# Redesigning a minibinder against FhaA, one step at a time

The target is the FHA domain-containing protein FhaA, from Planctomycetaceae.

Target sequence: MYKLIVKNGPDEGRQYKLEAGQLYDVGRGSNTTIRVRDSYISRVHARINVEEDEAMIHDWGSSSGLFVNDEQIDEAELKDGDVIRMGNTEITVAC

Starting binder, 63 residues: MSAAERSAEERRVRRALYRTLKAALRAMKRALGGPDEDADYRLNRALFEVFRDRLREWRRRRQ

Predicted complex (target, then binder):
Amino acid sequence: MYKLIVKNGPDEGRQYKLEAGQLYDVGRGSNTTIRVRDSYISRVHARINVEEDEAMIHDWGSSSGLFVNDEQIDEAELKDGDVIRMGNTEITVAC
Amino acid sequence: MSAAERSAEERRVRRALYRTLKAALRAMKRALGGPDEDADYRLNRALFEVFRDRLREWRRRRQ
Repeated sequence: MYKLIVKNGPDEGRQYKLEAGQLYDVGRGSNTTIRVRDSYISRVHARINVEEDEAMIHDWGSSSGLFVNDEQIDEAELKDGDVIRMGNTEITVAC
Repeated sequence: MSAAERSAEERRVRRALYRTLKAALRAMKRALGGPDEDADYRLNRALFEVFRDRLREWRRRRQ
């Protein structure tokens, strides 16, 4: 099971349990599954595709980029301890 | 093929399908425009759900 923990910003301390077989849109937009309040994040910034044996994050057309462990990525598998950064917001992965 | 090799192949196939969907939706969004928070989100989720269901059926047939 994967969990996201928001480390800073207005949503600091929020946690999201990620269910296998689910899609999570991440962004500033009000209709995203995981809404992050950060003016430097795109309306739909990233997408997380979750399965029992992996979770993949994708840059979904962001303006400011998607970073995992300080590396800008287009897609990456999420691993325990990874730090996702979008705009000024950092989110840690626990699994 | 071992169980581990089957799992790795399934992950490769799943990742390839996600990349294909991503590229197609990016192309559609660029070409069609429209409001990001309504139409693009609905289409994006609908297509993912269809592909997710197909992936699940594929996995069931292999088990």

Every structure and every binding outcome in this talk is computed; nobody has measured any of them.

## R11→A

The first step is R11→A, on helix 1 of the binder. Its predicted effect is unfavorable for binding, and the incumbent stays.

In the incumbent, R11 lies against D53 and E54 of the target and forms a salt bridge with D53. Alanine has no charge and very little side chain. The model finds no dependable placement for the variant, so there are no new contacts to compare. A fair inference is that an acidic patch misses the positive charge it was paired with.

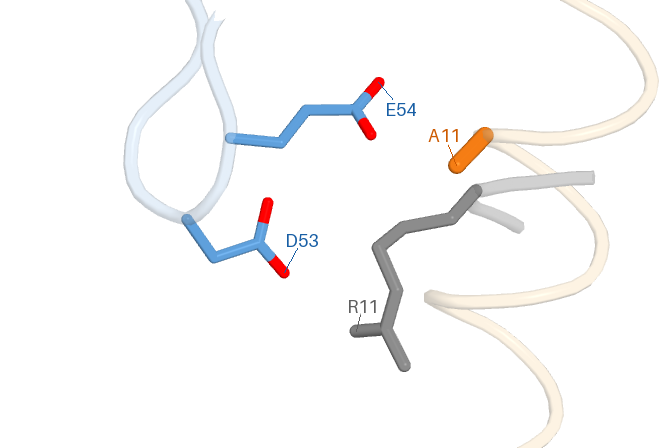
Close-up of R11→A near target residues D53 and E54, with the old side chain in gray, the new one in orange and the target's residues in blue. These views use one predicted model apiece and draw its polar contacts as dashes; some don't hold up in repeat predictions, and the text doesn't count them.

## R15→N + R52→L + R56→F

Now three arginines change together: R15→N on helix 1, R52→L and R56→F on helix 2. According to the prediction, this variant binds the target worse than the incumbent, which is kept.

Before the change, binder R15 has salt bridges with the target's E54 and E77. R52 uses its side chain to hydrogen-bond the backbone of G21, and R56 only grazes that same glycine. The triple variant has no pose we can rely on. Three positive charges go at once, which probably suits an acid-rich surface poorly, but the step cannot say which loss matters most.

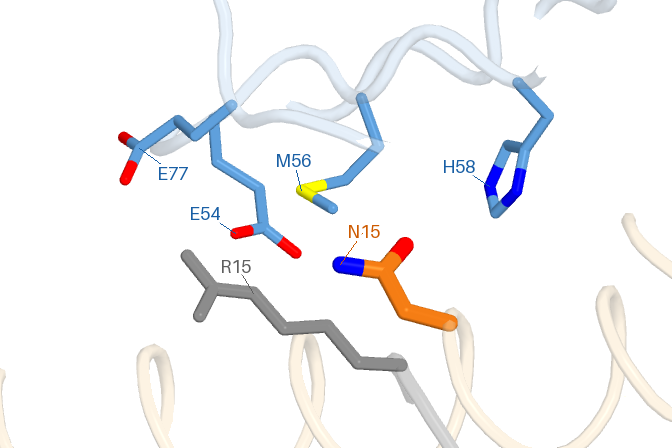
Close-up of R15→N, laid onto the earlier design's pose, near target residues E54, M56, H58 and E77.

## K22→S + R45→Q + R56→A

Next come K22→S on helix 1, with R45→Q and R56→A on helix 2. The combination is predicted to be unfavorable for binding, so the incumbent does not change.

K22 is a busy residue. It packs against H58 and W60 of the target, forms a salt bridge with D74 and hydrogen-bonds that residue's backbone. R45 pairs with D25 and hydrogen-bonds the backbone of L23, while R56 makes only slight contact with G21. Once more the variant's placement is too uncertain to read. Serine is short and uncharged, and glutamine is uncharged too, so the likely cost is lost pairing with D74 and D25. The three mutations remain entangled.

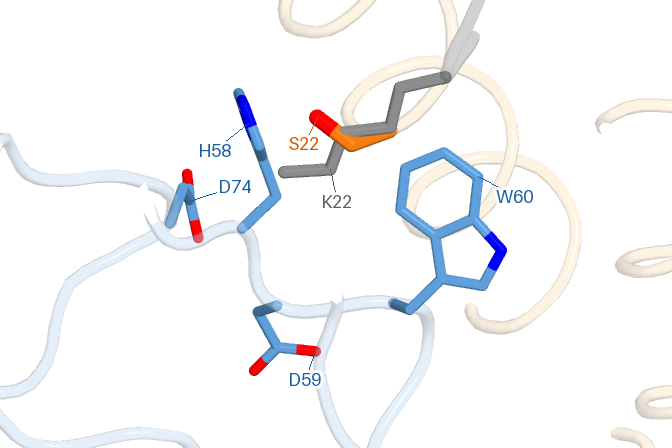
Close-up of K22→S near target residues H58, D59, W60 and D74.

## R52→Y

Here a single mutation, R52→Y, sits on helix 2. Scoring it suggests poorer binding to the target, and the incumbent remains in place.

The arginine's side chain hydrogen-bonds the backbone of the target's G21. Tyrosine trades a flexible, charged side chain for a rigid aromatic ring. No trustworthy pose comes back, so we cannot see where the ring goes. The inference is modest: in this binding pose, the ring does not replace what the arginine offers.

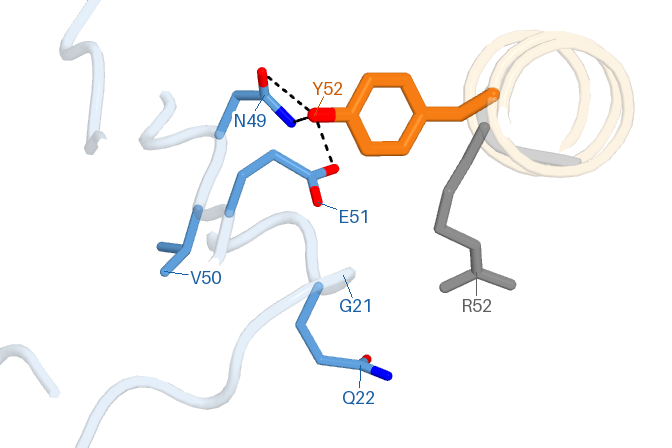
Close-up of R52→Y near target residues G21, Q22, N49, V50 and E51.

## Y18→N + K22→R

Two helix 1 mutations come together, Y18→N and K22→R. The predicted outcome is a destabilized complex with the target, and the incumbent is retained.

Y18 packs against the target's N49, and K22 works on H58, W60 and D74 as before. K22→R keeps the positive charge. Y18→N replaces a large aromatic side chain with a small polar one, which probably gives up packing surface. With no reliable pose for the pair, though, we cannot assign the loss to either mutation.

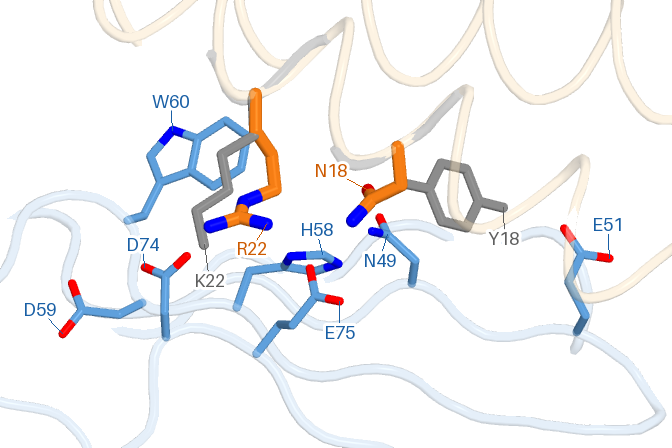
Close-up of K22→R and Y18→N, laid onto the earlier design's pose, near target residues N49, E51, H58, D59, W60, D74 and E75.

## L25→Q + E37→D

This step joins L25→Q on helix 1 to E37→D on helix 2. Its predicted effect is unfavorable for binding, so we keep the incumbent.

L25 packs against the target's W60, and E37 packs against R43. Glutamine brings polarity to the tryptophan; aspartate keeps the negative charge but is shorter by one carbon. The variant's pose is unsettled, and the contacts do not tell us which mutation is responsible.

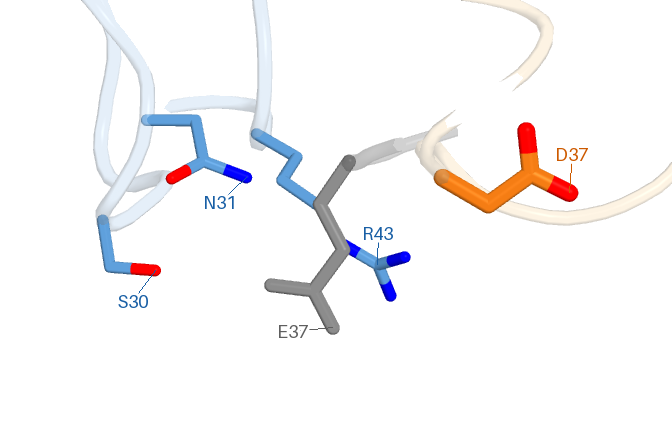
Close-up of E37→D, laid onto the earlier design's pose, near target residues S30, N31 and R43.

## Y18→N + R45→K

Y18→N returns, this time beside R45→K on helix 2. According to the prediction, the variant binds the target worse than the incumbent, which carries on.

Y18 again gives up its packing on N49. R45 has a salt bridge with D25 and a side-chain hydrogen bond to the backbone of L23; lysine preserves the charge but not the arginine head group. The pose cannot be trusted here either. Asparagine at 18 is now in two losing pairs, which fits the idea that this position prefers a bulkier side chain, although neither pair isolates it.

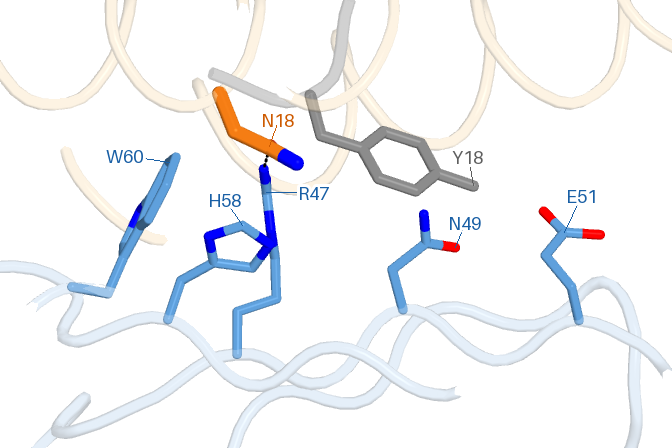
Close-up of Y18→N near target residues R47, N49, E51, H58 and W60.

## L25→N

On helix 1, L25→N stands alone. It is predicted to be favorable for binding, and it becomes the new incumbent.

N25 still packs against the target's W60, just as the leucine does. Elsewhere, the binder's Y18 adds packing on M56. That extra contact may help, but the contacts at position 25 look the same before and after, so they do not really explain the gain.

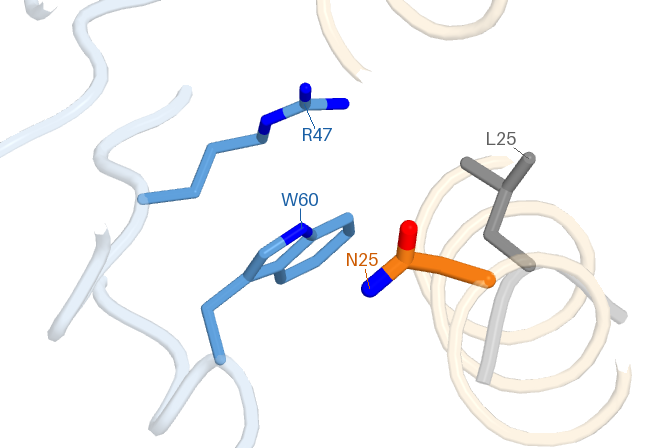
Close-up of L25→N near target residues R47 and W60.

## Y18→M + K22→R + F48→A

Three mutations arrive together: Y18→M and K22→R on helix 1, F48→A on helix 2. Scoring them suggests better binding to the target, so all three are carried forward.

The binder shifts on the target's surface. Y18 was packing on N49 and M56; M18 now packs on L23, H58 and W60. R22 keeps W60 and D74, including a side-chain hydrogen bond to D74's backbone, but gives up H58. A48 barely reaches L23 and R47, where F48 had packed on L23. There are costs as well: E10 now sits near the target's E51, two negative charges close together. A plausible reason for the gain is that methionine, flexible and nonpolar, finds more nonpolar surface than tyrosine did. The step does not separate the three mutations.

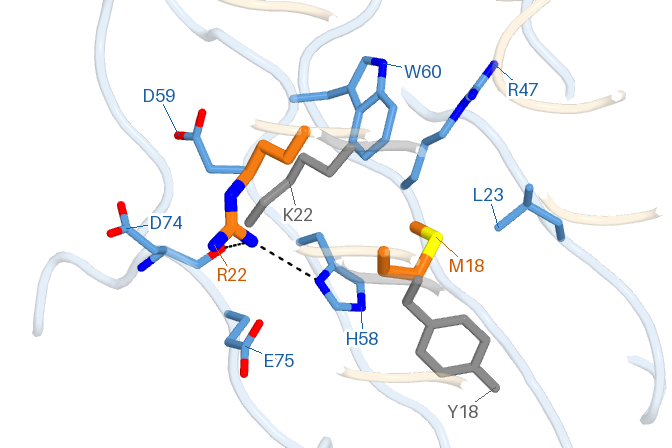
Close-up of K22→R and Y18→M near target residues L23, R47, H58, D59, W60, D74 and E75.

## R52→F

Position 52 on helix 2 comes back with R52→F. The predicted outcome is a strongly destabilized complex with the target, and the incumbent holds.

In the shifted pose, R52 has no steady partner on the target. F52 does find one, packing on N49. Meanwhile M18 leaves L23 for R47, and E37 loses its packing on R43. D38 gains a hydrogen bond to N31, and Y41 gains one to D25. The inference is that a greasy ring against a polar asparagine does not repay the contacts disturbed elsewhere.

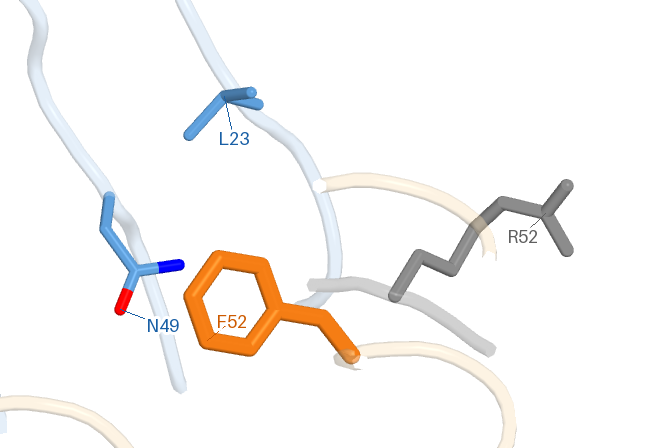
Close-up of R52→F, with the old binder laid onto the new pose, near target residues L23 and N49.

## R12→E + R15→H + Y41→Q

The next trio is R12→E and R15→H on helix 1, with Y41→Q on helix 2. Its predicted effect is unfavorable for binding, by a large margin, and nothing is carried forward.

H15 keeps packing on the target's M56 and hydrogen-bonds E54, but the salt bridge R15 had there is gone. Q41 only brushes N31, where Y41 packed. Position 12 has no steady contact before or after. Nearby, R11 loses its contacts with D53, and R14 loses its salt bridge to the same residue. Helix 1 becomes less positive opposite acidic residues, which likely hurts, though the three mutations cannot be told apart.

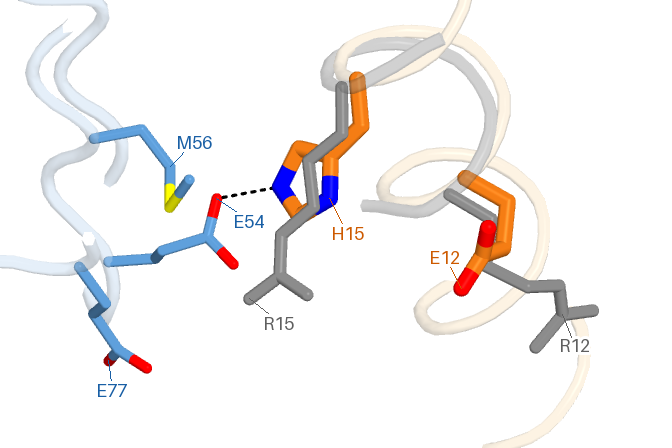
Close-up of R15→H and R12→E near target residues E54, M56 and E77.

## G34→D

G34→D falls in the loop between the helices. According to the prediction, the variant binds the target no differently from the incumbent, so the incumbent stays.

Neither G34 nor D34 has a steady contact with the target. The one change is nearby, where the binder's D40 now packs on R43. That is apparently too little to matter here.

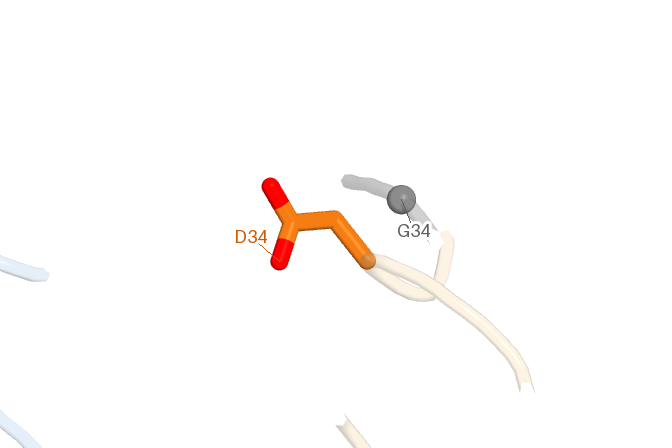
Close-up of G34→D, with no target residue close enough to be drawn.

## D40→E

D40→E is on helix 2. The mutation is predicted to be favorable for binding and is carried forward.

D40 only just touches the target's R43. E40 also touches lightly, but reaches V44 as well. Glutamate keeps the negative charge and adds one carbon of length, so a little more reach toward a positive residue is the likely benefit.

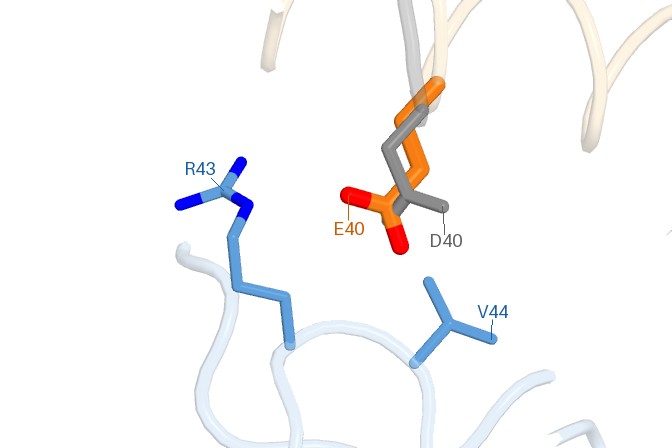
Close-up of D40→E near target residues R43 and V44.

## Y41→Q + R52→F

Two helix 2 mutations seen earlier now appear as a pair, Y41→Q and R52→F. Scoring the pair suggests better binding to the target, and it becomes the incumbent.

Q41 keeps its packing on the target's N31 and adds a hydrogen bond to it. F52 packs on G21, Q22 and L23, whereas R52 had no steady contact. The binder's F51 loses its packing on L23. Compared with the earlier R52→F, the ring lands on a different patch, and that probably matters. Still, the background has also changed, and the pair gives neither mutation sole credit.

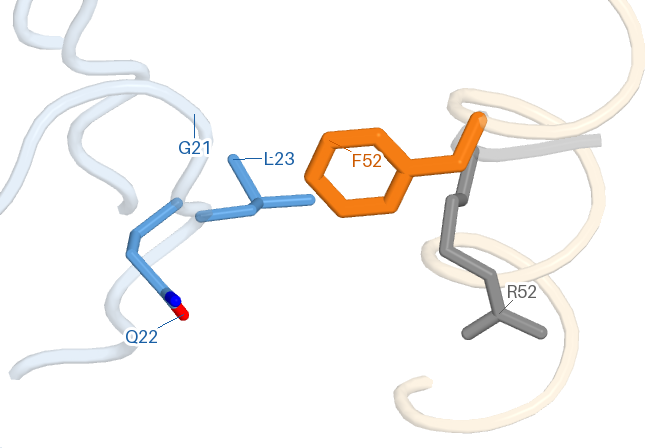
Close-up of R52→F near target residues G21, Q22 and L23.

## E37→R

At position 37 on helix 2, E37→R reverses the charge. The predicted outcome leaves the complex with the target unchanged, so E37 stays.

R37 still packs on the target's R43, although both are now positive. Farther away, R22 loses its hydrogen bond to the backbone of D74. We might expect like charges to cost something; perhaps the long side chain's packing makes up for it.

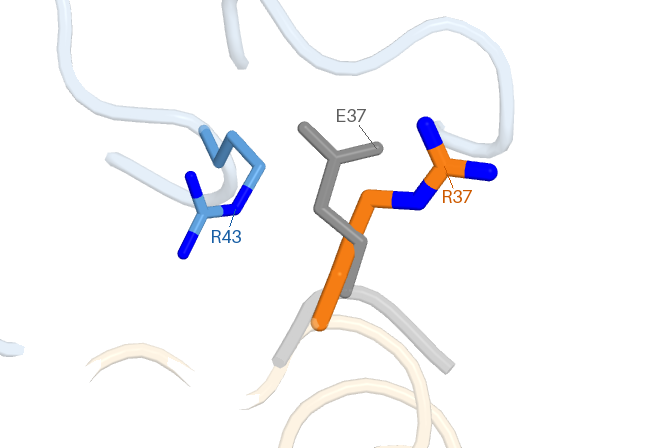
Close-up of E37→R near target residue R43.

## F51→H + F52→Y

Neighboring helix 2 residues change together, F51→H and F52→Y. The predicted effect is unfavorable for binding, and large; the incumbent stands.

F51 packs on the target's N49, and F52 packs on G21, Q22 and L23. Both replacements are more polar, and the variant has no pose firm enough to interpret. Losing nonpolar surface is the likely problem, but the two mutations are not separated.

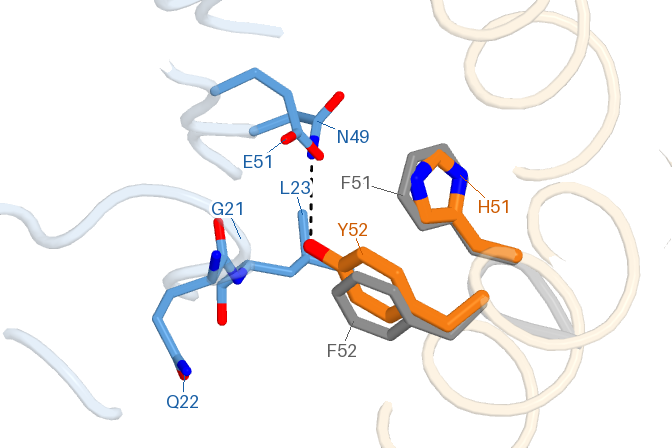
Close-up of F52→Y and F51→H near target residues G21, Q22, L23, N49 and E51.

## G34→D, on the current incumbent

The loop mutation G34→D is tried again, now with E40, Q41 and F52 in place. According to the prediction, this variant binds the target better than the incumbent, and it is carried forward.

D34 itself still has no steady contact. Around it, P35 uses its backbone to hydrogen-bond the target's R43, and E37 hydrogen-bonds both the side chain and the backbone of S30. The loop may now hold these neighbors in a better place, but the contacts do not show how D34 would do that.

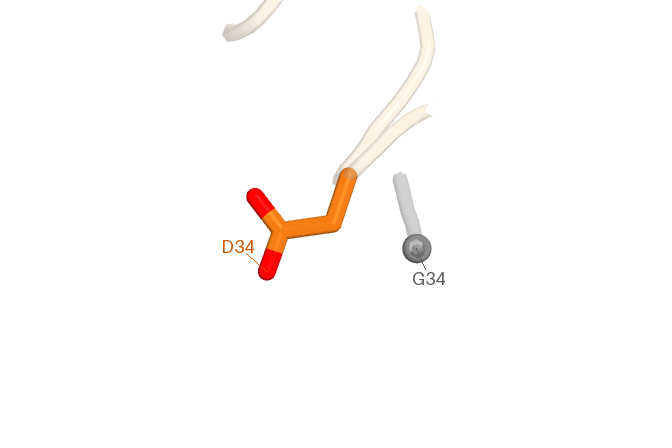
Close-up of G34→D, with no target residue close enough to be drawn.

## The design we end with

That last variant is the overall best, and its predicted binding is far better than the starting design's. It carries Y18→M, K22→R, L25→N, G34→D, D40→E, Y41→Q, F48→A and R52→F.

Final binder: MSAAERSAEERRVRRALMRTLRAANRAMKRALGDPDEDAEQRLNRALAEVFFDRLREWRRRRQ

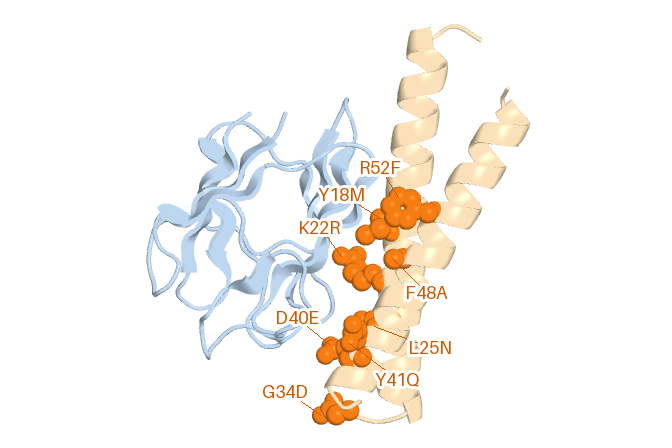
The whole final complex, with the target in pale blue, the binder in pale orange and the side chains that differ from the start as orange spheres.

## What this target wants from a binder

The predictions favor a positive helix 1 facing the target's acids. R11, R14 and R15 meet D53 and E54, and R19 meets E75. R11→A is the cleanest evidence; the changes at R15 lose only in combinations, and R14 and R19 are never varied. Position 22 favors a long, positive side chain beside W60 and D74, with arginine workable once M18 is present.

Position 18 appears to want a sizable side chain that can pack, with methionine in the best design and asparagine in two losing pairs. Position 25 accepts asparagine against W60, though the contacts leave the reason open.

On helix 2, E40 suits R43, and Q41 suits N31. E37 makes useful contacts, yet reversing its charge costs nothing in the prediction. Nonpolar rings at 51 and 52 fit the final pose, but F52 depends on its surroundings: the same mutation loses badly in one background and gains, alongside Q41, in another.

So the predictions advise against stripping positive charge from helix 1, putting small polar side chains at 18, or making 51 and 52 more polar together. They also favor retesting a mutation when the background changes, as G34→D shows.